# Side-chain replacements in a minibinder against a Haloarculaceae 7TM protein

The target was a histidine kinase N-terminal 7TM domain-containing protein from Haloarculaceae, possibly one domain of it.

Target sequence: MGSLLQVYLLGLSIGAAGCLSLSYVAWRYRPKPGTRPLAGSMLAAAFWLTTTLLSWASTDPTTAMFWRRLTYAGITLDVAFLFLFALEYGGTSGT

Starting binder sequence: QSVPDRIGALLRKAADDDDDDDADEVIEEIVEVKGELMSAIFPLQVVAGELDPERARFIFHHHQ

This is the structural model for those sequences.
């Protein structure tokens, strides 16, 4: 019962840590085209996964809904930053 | 080969920072690794919804 849910929560935690790590790597290559929006996208993904984790971990229904609304904000930011990444990276690497 | 190993390799490259690495290869690997991470997580979300249907129903159907 709890072990499968714990695997899911663990997966969300590992995914969030992975996205934070990817954001750091992207940030370290900053002068290159696209690295800043890519780092932002990875942070938004980490935020998305973390808010999902907190939504599932919440015992109070109102708190769970709060985190889910923030999850939608994270998804929107991820998409927005990926769009900016495509403009910056695709415009320069396509040449 | 595994997502954690690929992330570890990227972190080691970033930490060594000799600026002789091909930044394009790093950037493309980041995008690929993120995609694989998300692909692994989504099926678990479906399973979690089946294991705790009251919480899943609450998260997806209520908007108070």
């Amino acid at each position: 019962m709890g072990s499968l849910l714990q695997v899911y929560l663990l997966g969300l935690s590992i995914g969030a840590a992975g996205c934070l790590s990817l954001s750091y790597v992207a940030w370290r290559y900053r002068p290159k085209p696209g690295t800043r929006p890519l780092a932002g996208s990875m942070l938004a993904a980490a935020f998305w996964l973390t808010t999902t984790l907190l939504s599932w971990a919440s015992t109070d229904p109102t708190t769970a809904m709060f985190w889910r609304r923030l999850t939608y904000a994270g998804i929107t930011l991820d998409v927005a930053f990926l769009f900016l990444f495509a403009l910056e990276y695709g415009g320069t690497s396509g040449t | 080969q595994s997502v954690p190993d690929r992330i570890g390799a990227l972190l080691r490259k970033a930490a060594d920072d000799d600026d002789d690495d091909d930044a394009d290869e790093v950037i493309e690997e980041i995008v690929e690794v993120k995609g694989e991470l998300m692909s692994a997580i989504f099926p678990l979300q479906v399973v979690a919804g089946e294991l705790d249907p009251e919480r899943a129903r609450f998260i997806f159907h209520h908007h108070q």

All structures and binding outcomes here were predicted by computation, and none was measured in an experiment.

## Tryptophan in place of Ala14, asparagine in place of Lys34

Binder Ala14 touched target Val25 and Arg28, while binder Lys34 lay against target Met42 and formed a salt bridge with Asp78. The mutant was predicted to bind more weakly than the starting design and was dropped. It could not be placed reliably on the target, so a lost charge pair or crowding by tryptophan remained conjecture.

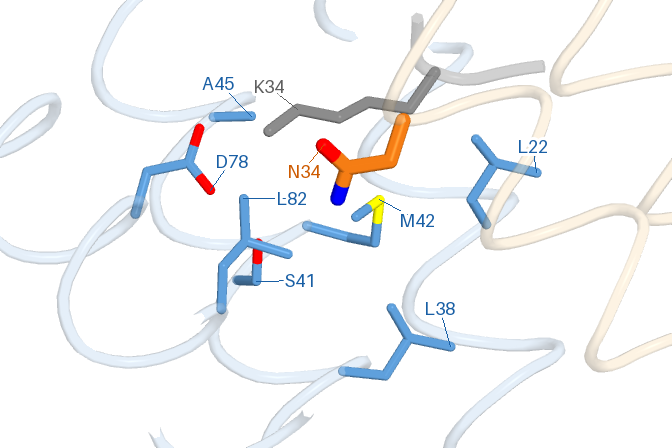
Asparagine (orange) in place of binder Lys34 (gray), overlaid on the earlier pose, with target residues including Met42 and Asp78 in blue. Throughout, dashed lines are the polar contacts of just the one model drawn; a bond that most other predictions lack is treated as absent in the text.

## Valine in place of Leu10, tyrosine in place of Val33, methionine in place of Ile41

Binder Leu10, Val33 and Ile41 met target Val25, Leu22 and Leu49, respectively. This mutant came out behind the starting design in the prediction. Its position on the target was too uncertain for contacts to explain why.

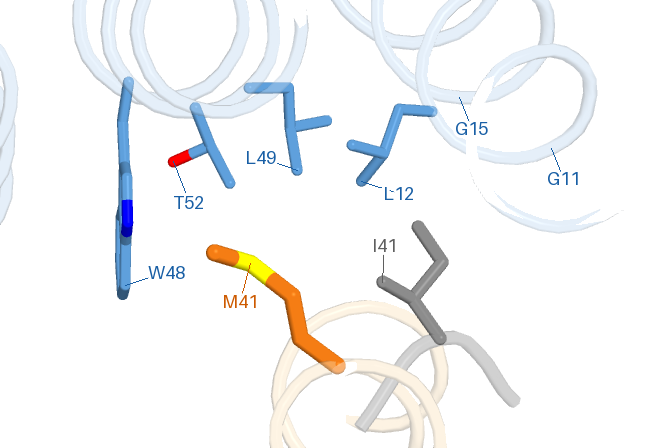
Methionine in place of binder Ile41, with target Gly11, Trp48 and Leu49.

## Tyrosine in place of Leu10, leucine in place of Gly49

Binder Leu10 rested on target Val25, and binder Gly49 grazed target Trp56. The model rated the mutant less likely to bind, so the starting design stayed. No dependable arrangement emerged, leaving open whether the larger side chains lacked room.

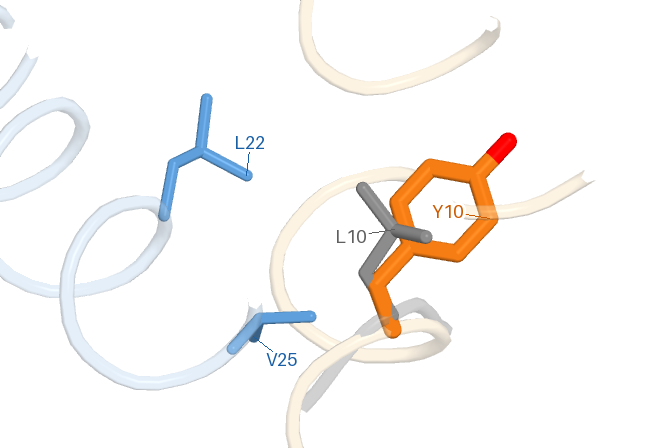
Tyrosine in place of binder Leu10, with target Leu22 and Val25.

## Leucine in place of Ile41, valine in place of Ala48, methionine in place of Phe58

In the binder's second helix, Ile41 touched target Leu49 and Ala48 touched target Tyr8. In its third, Phe58 met target Pro61. The replacements were predicted to stabilize the complex, giving a new best design so far.

Leu41 added target Gly11, Val48 added target Leu4, Leu5 and Trp56, and Met58 lay along target Thr59, Asp60, Pro61 and Ala64. Valine's extra methyl groups and methionine's flexibility plausibly improved the fit, although no replacement was tested alone.

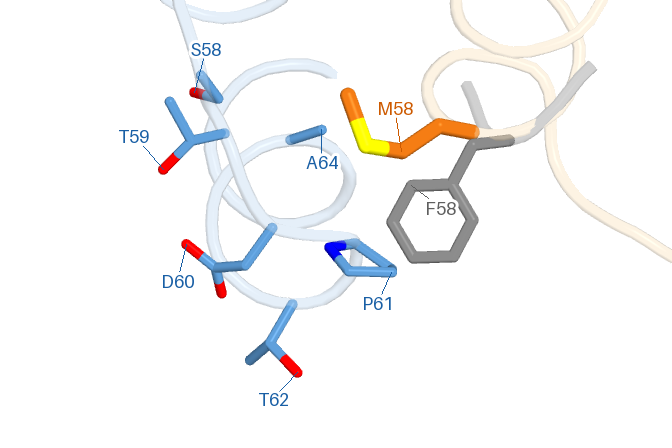
Methionine in place of binder Phe58, with target Thr59, Asp60, Pro61 and Ala64.

## Histidine in place of Ile27, tryptophan in place of Val33

Binder Ile27 sat among target Lys32, Thr35, Phe85 and Tyr89, while binder Val33 brushed target Leu22. Predicted binding was far weaker, and the mutant was discarded.

His27 hydrogen-bonded to target Thr35 but left Tyr89, and Trp33 spread across target Gly15, Gly18, Cys19, Leu22 and Met42. Burying a polar ring or accommodating a bulky one may have cost more than the new contacts returned.

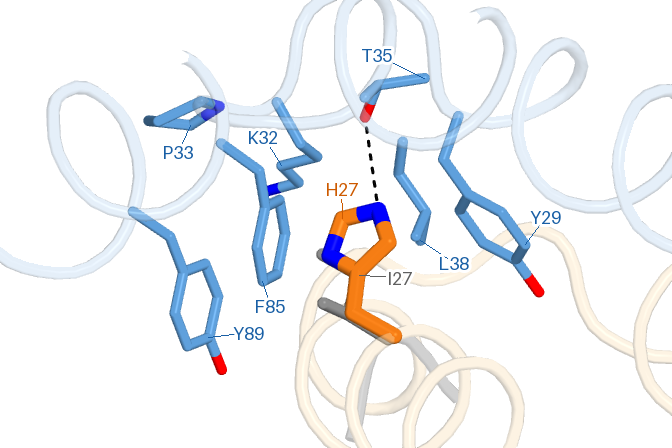
Histidine in place of binder Ile27, with target Thr35, Phe85 and Tyr89.

## Asparagine in place of Ala14, phenylalanine in place of Ile27, alanine in place of Glu28

Binder Ala14 met target Val25 and Arg28. Binder Ile27 and Glu28 both engaged target Tyr89, the latter by a hydrogen bond. The mutant fell behind the best design so far in the prediction.

Asn14 preserved alanine's contacts and Phe27 reached target Tyr29 and Leu38, but Ala28 made no lasting contact. The missing hydrogen bond, or loosened packing at binder Leu10 and Leu11, may have been responsible.

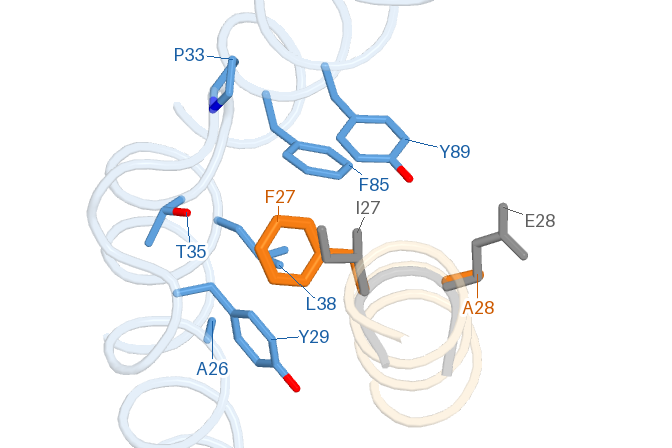
Phenylalanine and alanine in place of binder Ile27 and Glu28, with target Tyr29, Phe85 and Tyr89.

## Proline in place of Asp18, valine in place of Ile59

Asp18, in a binder loop, had no stable partner, while binder Ile59 touched target Ser55 and Trp56. The mutant was predicted to bind more tightly, and both replacements were kept.

Pro18 settled against target Arg28 and Tyr29, and Val59 retained isoleucine's partners. Proline restricts the backbone and offers a nonpolar ring, so a steadier, better-packed loop was a plausible explanation.

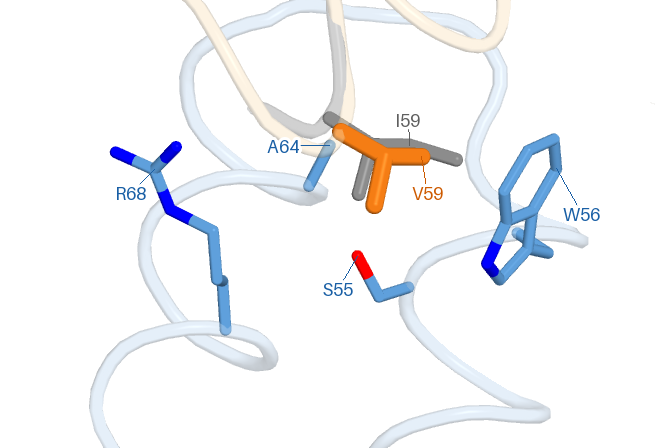
Valine in place of binder Ile59, with target Ser55 and Trp56.

## Tryptophan in place of Pro18, glutamate in place of Val59

Binder Pro18 lay on target Arg28 and Tyr29, and binder Val59 on target Ser55 and Trp56. The replacements were predicted to destabilize the complex greatly and were not kept.

Trp18 held only target Tyr29, while Glu59 traded valine's partners for a salt bridge with target Arg68. Charged groups must shed water to pair, so the bridge may not have repaid the lost packing.

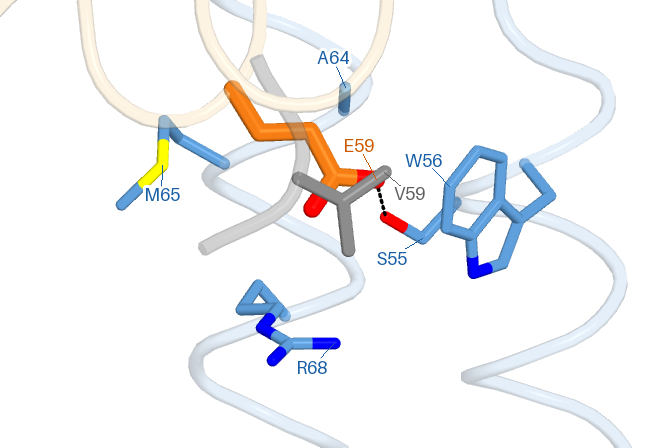
Glutamate in place of binder Val59, with target Ser55, Trp56 and Arg68.

## Histidine in place of Leu11, methionine in place of Ile30, phenylalanine in place of Gln45, arginine in place of His62

Binder Leu11 touched target Ser21, Tyr24 and Val25, and binder Ile30 nestled among target Leu22, Val25, Ala26, Leu38 and Met42. Binder Gln45 hydrogen-bonded to target Tyr8, while binder His62 had no steady partner. The mutant came out far behind in the prediction and was dropped.

His11 bonded to target Ser21 but lost Val25, Met30 lost target Met42, Phe45 gave up the hydrogen bond, and Arg62 scarcely reached target Pro61. Several losses probably added up.

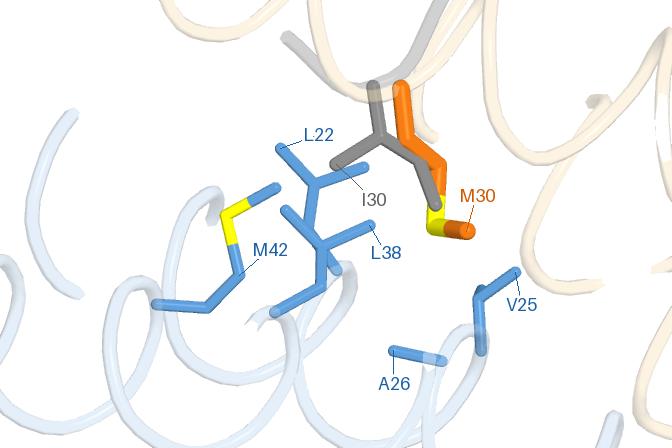
Methionine in place of binder Ile30, with target Leu22, Leu38 and Met42.

## Alanine in place of Ile30, glutamate in place of Gln45, tryptophan in place of Met58

Binder Ile30 filled the hydrophobic patch around target Leu22, Gln45 met target Tyr8 and Trp56, and Met58 covered the region around target Pro61. By the model, the mutant was less likely to bind than the best design so far.

Ala30 hardly reached the patch, and Trp58 lost target Ala64. Glu45 hydrogen-bonded to target Tyr8 and Trp56 and paired with Arg68, but the lost packing may have outweighed these bonds.

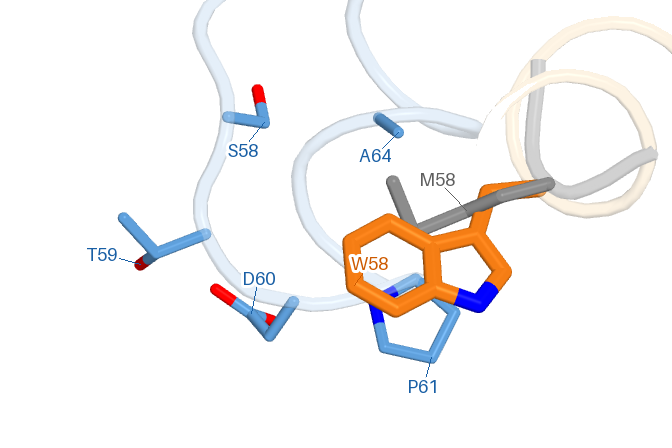
Tryptophan in place of binder Met58, with target Thr59, Pro61 and Ala64.

## Glycine in place of Asp17, glutamate in place of Gln45, leucine in place of Val47

Binder Asp17 grazed target Arg28, Gln45 hydrogen-bonded to target Tyr8, and Val47 touched target Leu4. Predicted binding tightened, and this became the best design so far.

Gly17 and Leu47 made only marginal contact, whereas Glu45 hydrogen-bonded to both target Tyr8 and Trp56. A carboxylate can accept bonds from both side chains, which may have helped. The previous mutant's setback therefore probably arose from its other replacements.

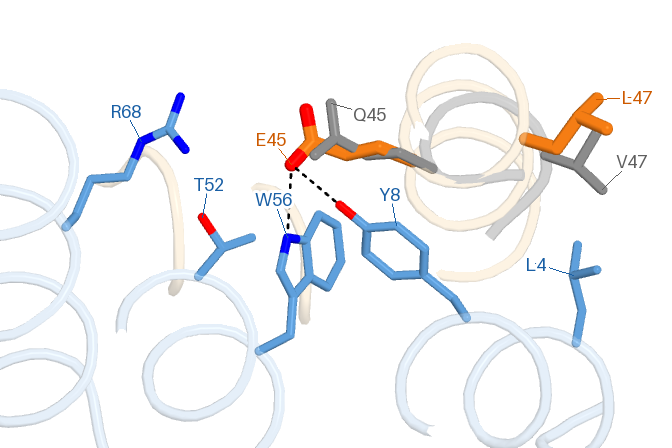
Glutamate and leucine in place of binder Gln45 and Val47, with target Leu4, Tyr8 and Trp56.

## Tyrosine in place of Asp20, isoleucine in place of Val26, proline in place of Ala56

Binder Asp20 lacked a steady partner, Val26 touched target Tyr29, and Ala56 skimmed target Trp56. The set was predicted to destabilize the complex and was discarded.

Tyr20 reached target Tyr29 and Pro31, and Ile26 kept valine's contact, but binder Glu45 lost both hydrogen bonds. Pro56, itself out of contact, may have distorted the binder's third helix.

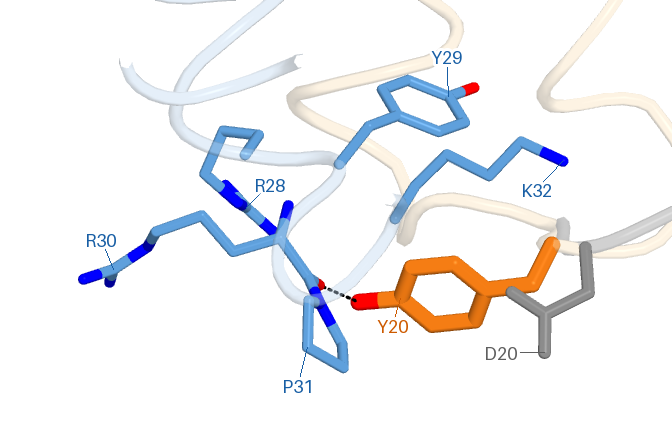
Tyrosine in place of binder Asp20, with target Tyr29 and Pro31.

## Valine in place of Ala15, leucine in place of Phe42, proline in place of Val46, alanine in place of Gly49

Binder Ala15 lightly touched target Tyr24 and Arg28, and Gly49 brushed target Trp56. Binder Phe42 and Val46 had no lasting contacts. The mutant came out ahead in the prediction, and all four replacements were carried forward.

Leu42 engaged target Trp48, while the other three remained peripheral. Binder Glu45 gained a salt bridge with target Arg68, and binder Ile7 reached target Leu22, suggesting a subtle reseating of the helices.

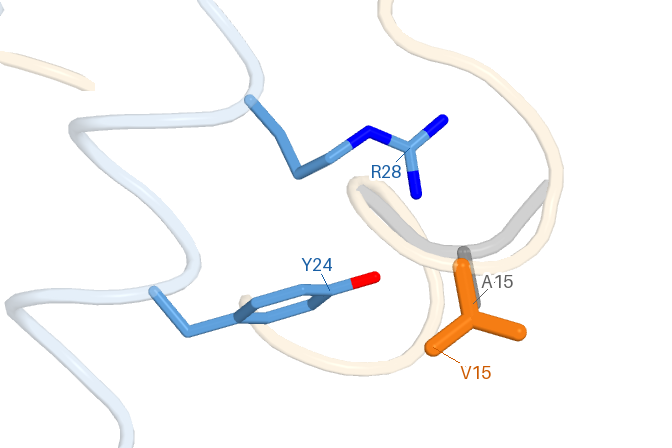
Valine in place of binder Ala15, with target Tyr24 and Arg28.

## Glutamate in place of Leu44, isoleucine in place of Arg55

Binder Leu44 rested on target Tyr8. Binder Arg55 lay against target Leu5 and Trp56 and hydrogen-bonded to the backbone of Trp56 and Ser58. The mutant was predicted to bind far more weakly and was dropped.

Neither new residue held the target, and binder Glu45 lost its hydrogen bonds. Isoleucine's side chain cannot donate such bonds and glutamate offers little nonpolar surface, so this cluster probably loosened as a whole.

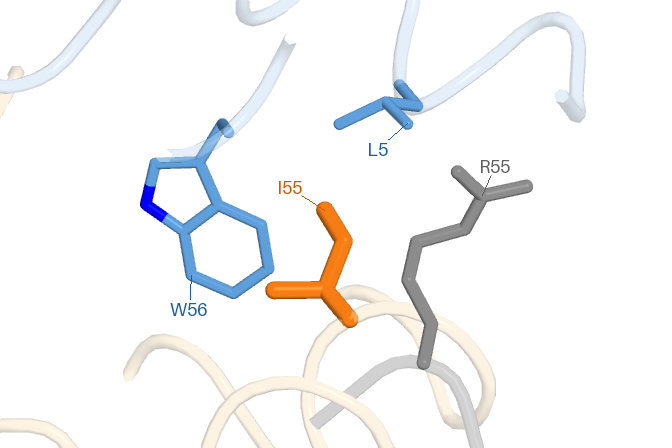
Isoleucine in place of binder Arg55, with the earlier binder overlaid on the new pose, beside target Leu5 and Trp56.

## Tryptophan in place of Asp19, leucine in place of Ile30, lysine in place of Leu51

Binder Asp19 grazed target Tyr29, Ile30 occupied its hydrophobic patch, and Leu51 touched target Leu4. The prediction put this mutant behind the best design so far.

Trp19 took over target Arg28 and Tyr29 from binder Pro18, Leu30 missed target Met42, and Lys51 only skimmed target Met1 and Leu4. The loop apparently just exchanged contacts while packing elsewhere thinned.

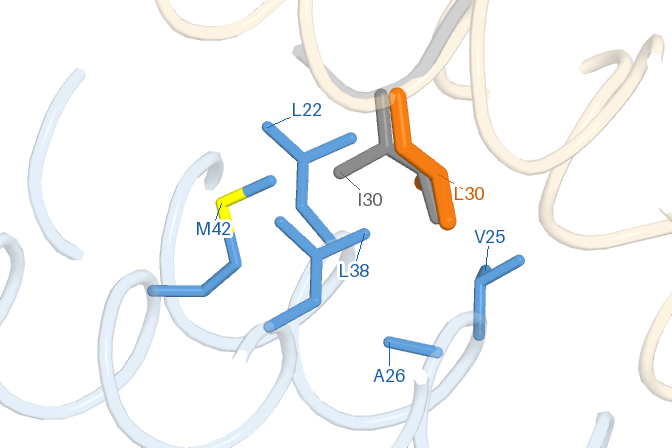
Leucine in place of binder Ile30, with target Leu22, Leu38 and Met42.

## Leucine in place of Asp24, isoleucine in place of Val26, valine in place of Glu28, aspartate in place of Phe60

Binder Asp24 and Glu28 hydrogen-bonded to target Tyr89, Val26 met target Tyr29, and Phe60 lay on target Trp56 and Arg68. The model judged binding less likely, and the mutant was set aside.

Leu24 touched target Tyr89, Ile26 stayed on target Tyr29, Val28 lost contact, and Asp60 paired with target Arg68. That salt bridge seemingly could not offset the missing hydrogen bonds and aromatic packing.

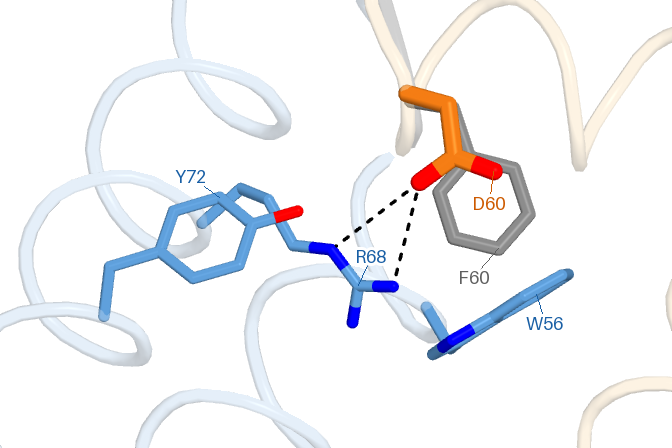
Aspartate in place of binder Phe60, with target Trp56 and Arg68.

## Methionine in place of Leu10, glutamine in place of Pro18, phenylalanine in place of Met38, arginine in place of Glu45

Binder Leu10 touched target Val25, Pro18 met target Arg28 and Tyr29, and Met38 covered target Trp48 and Leu49. Binder Glu45 linked target Tyr8, Trp56 and Arg68. The replacements were predicted to destabilize the complex severely and were rejected.

Met10 added target Leu22 and Phe38 added target Ala45, but Gln18 disengaged and Arg45 retained only packing against target Tyr8. The reversed charge probably also repelled target Arg68.

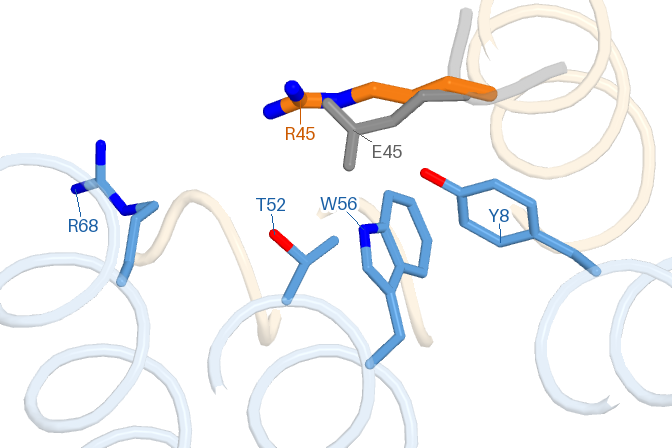
Arginine in place of binder Glu45, with target Tyr8, Trp56 and Arg68.

## Tyrosines in place of Ile30 and Leu41

Binder Ile30 sat in the patch around target Leu22, and binder Leu41 lay over target Gly11. Computed binding was much weaker than for the best design so far.

Both tyrosines kept the old partners and hydrogen-bonded to the target backbone, Tyr30 at Leu22 and Tyr41 at Gly11 and Gly15. These contacts did not explain the result, though losses at binder Ile7 and Ala14 hinted that the rings displaced the first helix.

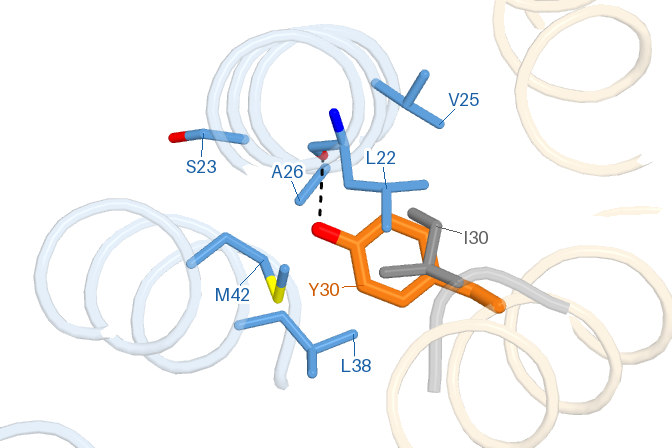
Tyrosine in place of binder Ile30, with target Leu22, Ala26 and Met42.

## Phenylalanine in place of Leu11, lysine in place of Asp22, tryptophan in place of Glu45

Binder Leu11 touched target Ser21, Tyr24 and Val25, Asp22 hydrogen-bonded to target Tyr29, and Glu45 held target Tyr8, Trp56 and Arg68. The mutant came out far behind in the prediction and was not kept.

Phe11 preserved leucine's contacts, but Lys22 let go and Trp45 merely leaned on target Trp56. The vanished polar bonds were the likely cost.

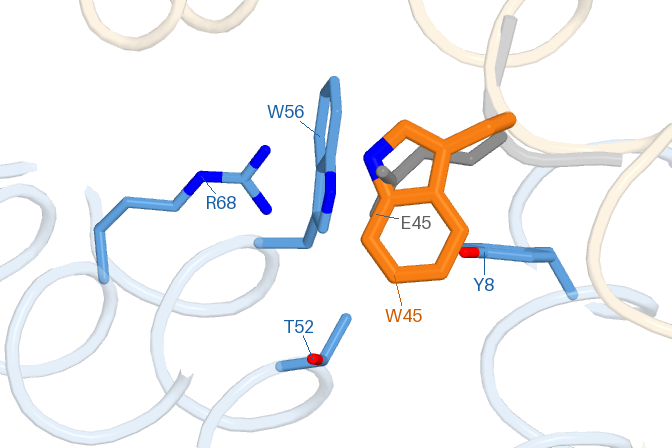
Tryptophan in place of binder Glu45, with target Tyr8, Trp56 and Arg68.

## The final design and what the target wants

The best design overall was predicted to bind far more tightly than the start, with a confidently modelled interface. It carried Val15, Gly17, Pro18, Leu41, Leu42, Glu45, Pro46, Leu47, Val48, Ala49, Met58 and Val59.

Final binder sequence: QSVPDRIGALLRKAVDGPDDDDADEVIEEIVEVKGELMSALLPLEPLVAELDPERARMVFHHHQ

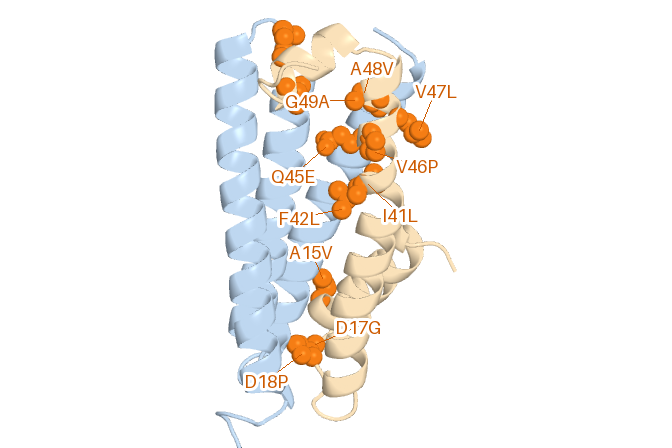
The final complex, with the target pale blue, the binder pale orange and the replaced side chains as orange spheres.

Because replacements always came in groups, preferences at single positions remained inferences. The predictions favored medium-sized nonpolar side chains along the target's helices: binder Leu10 and Leu11 on target Val25, Ile27 on target Phe85 and Tyr89, Leu41 on target Gly11, Leu42 on target Trp48, and Val48 among target Leu4, Leu5, Tyr8 and Trp56. Binder Ile30 appeared well matched to the patch around target Leu22 and Met42, since every mutant that altered it fell behind. Binder Pro18, Met58, Val59 and Phe60 extended the packing at either end.

The favored polar groups were binder Glu45 between target Tyr8, Trp56 and Arg68, Arg55 on the target backbone, Lys34 beside target Asp78, and Asp24 and Glu28 at target Tyr89. The predictions went against mutants that put large rings at binder positions 27, 30, 33, 41 or 45, reversed the charge at 45, or traded packing at 59 or 60 for a salt bridge.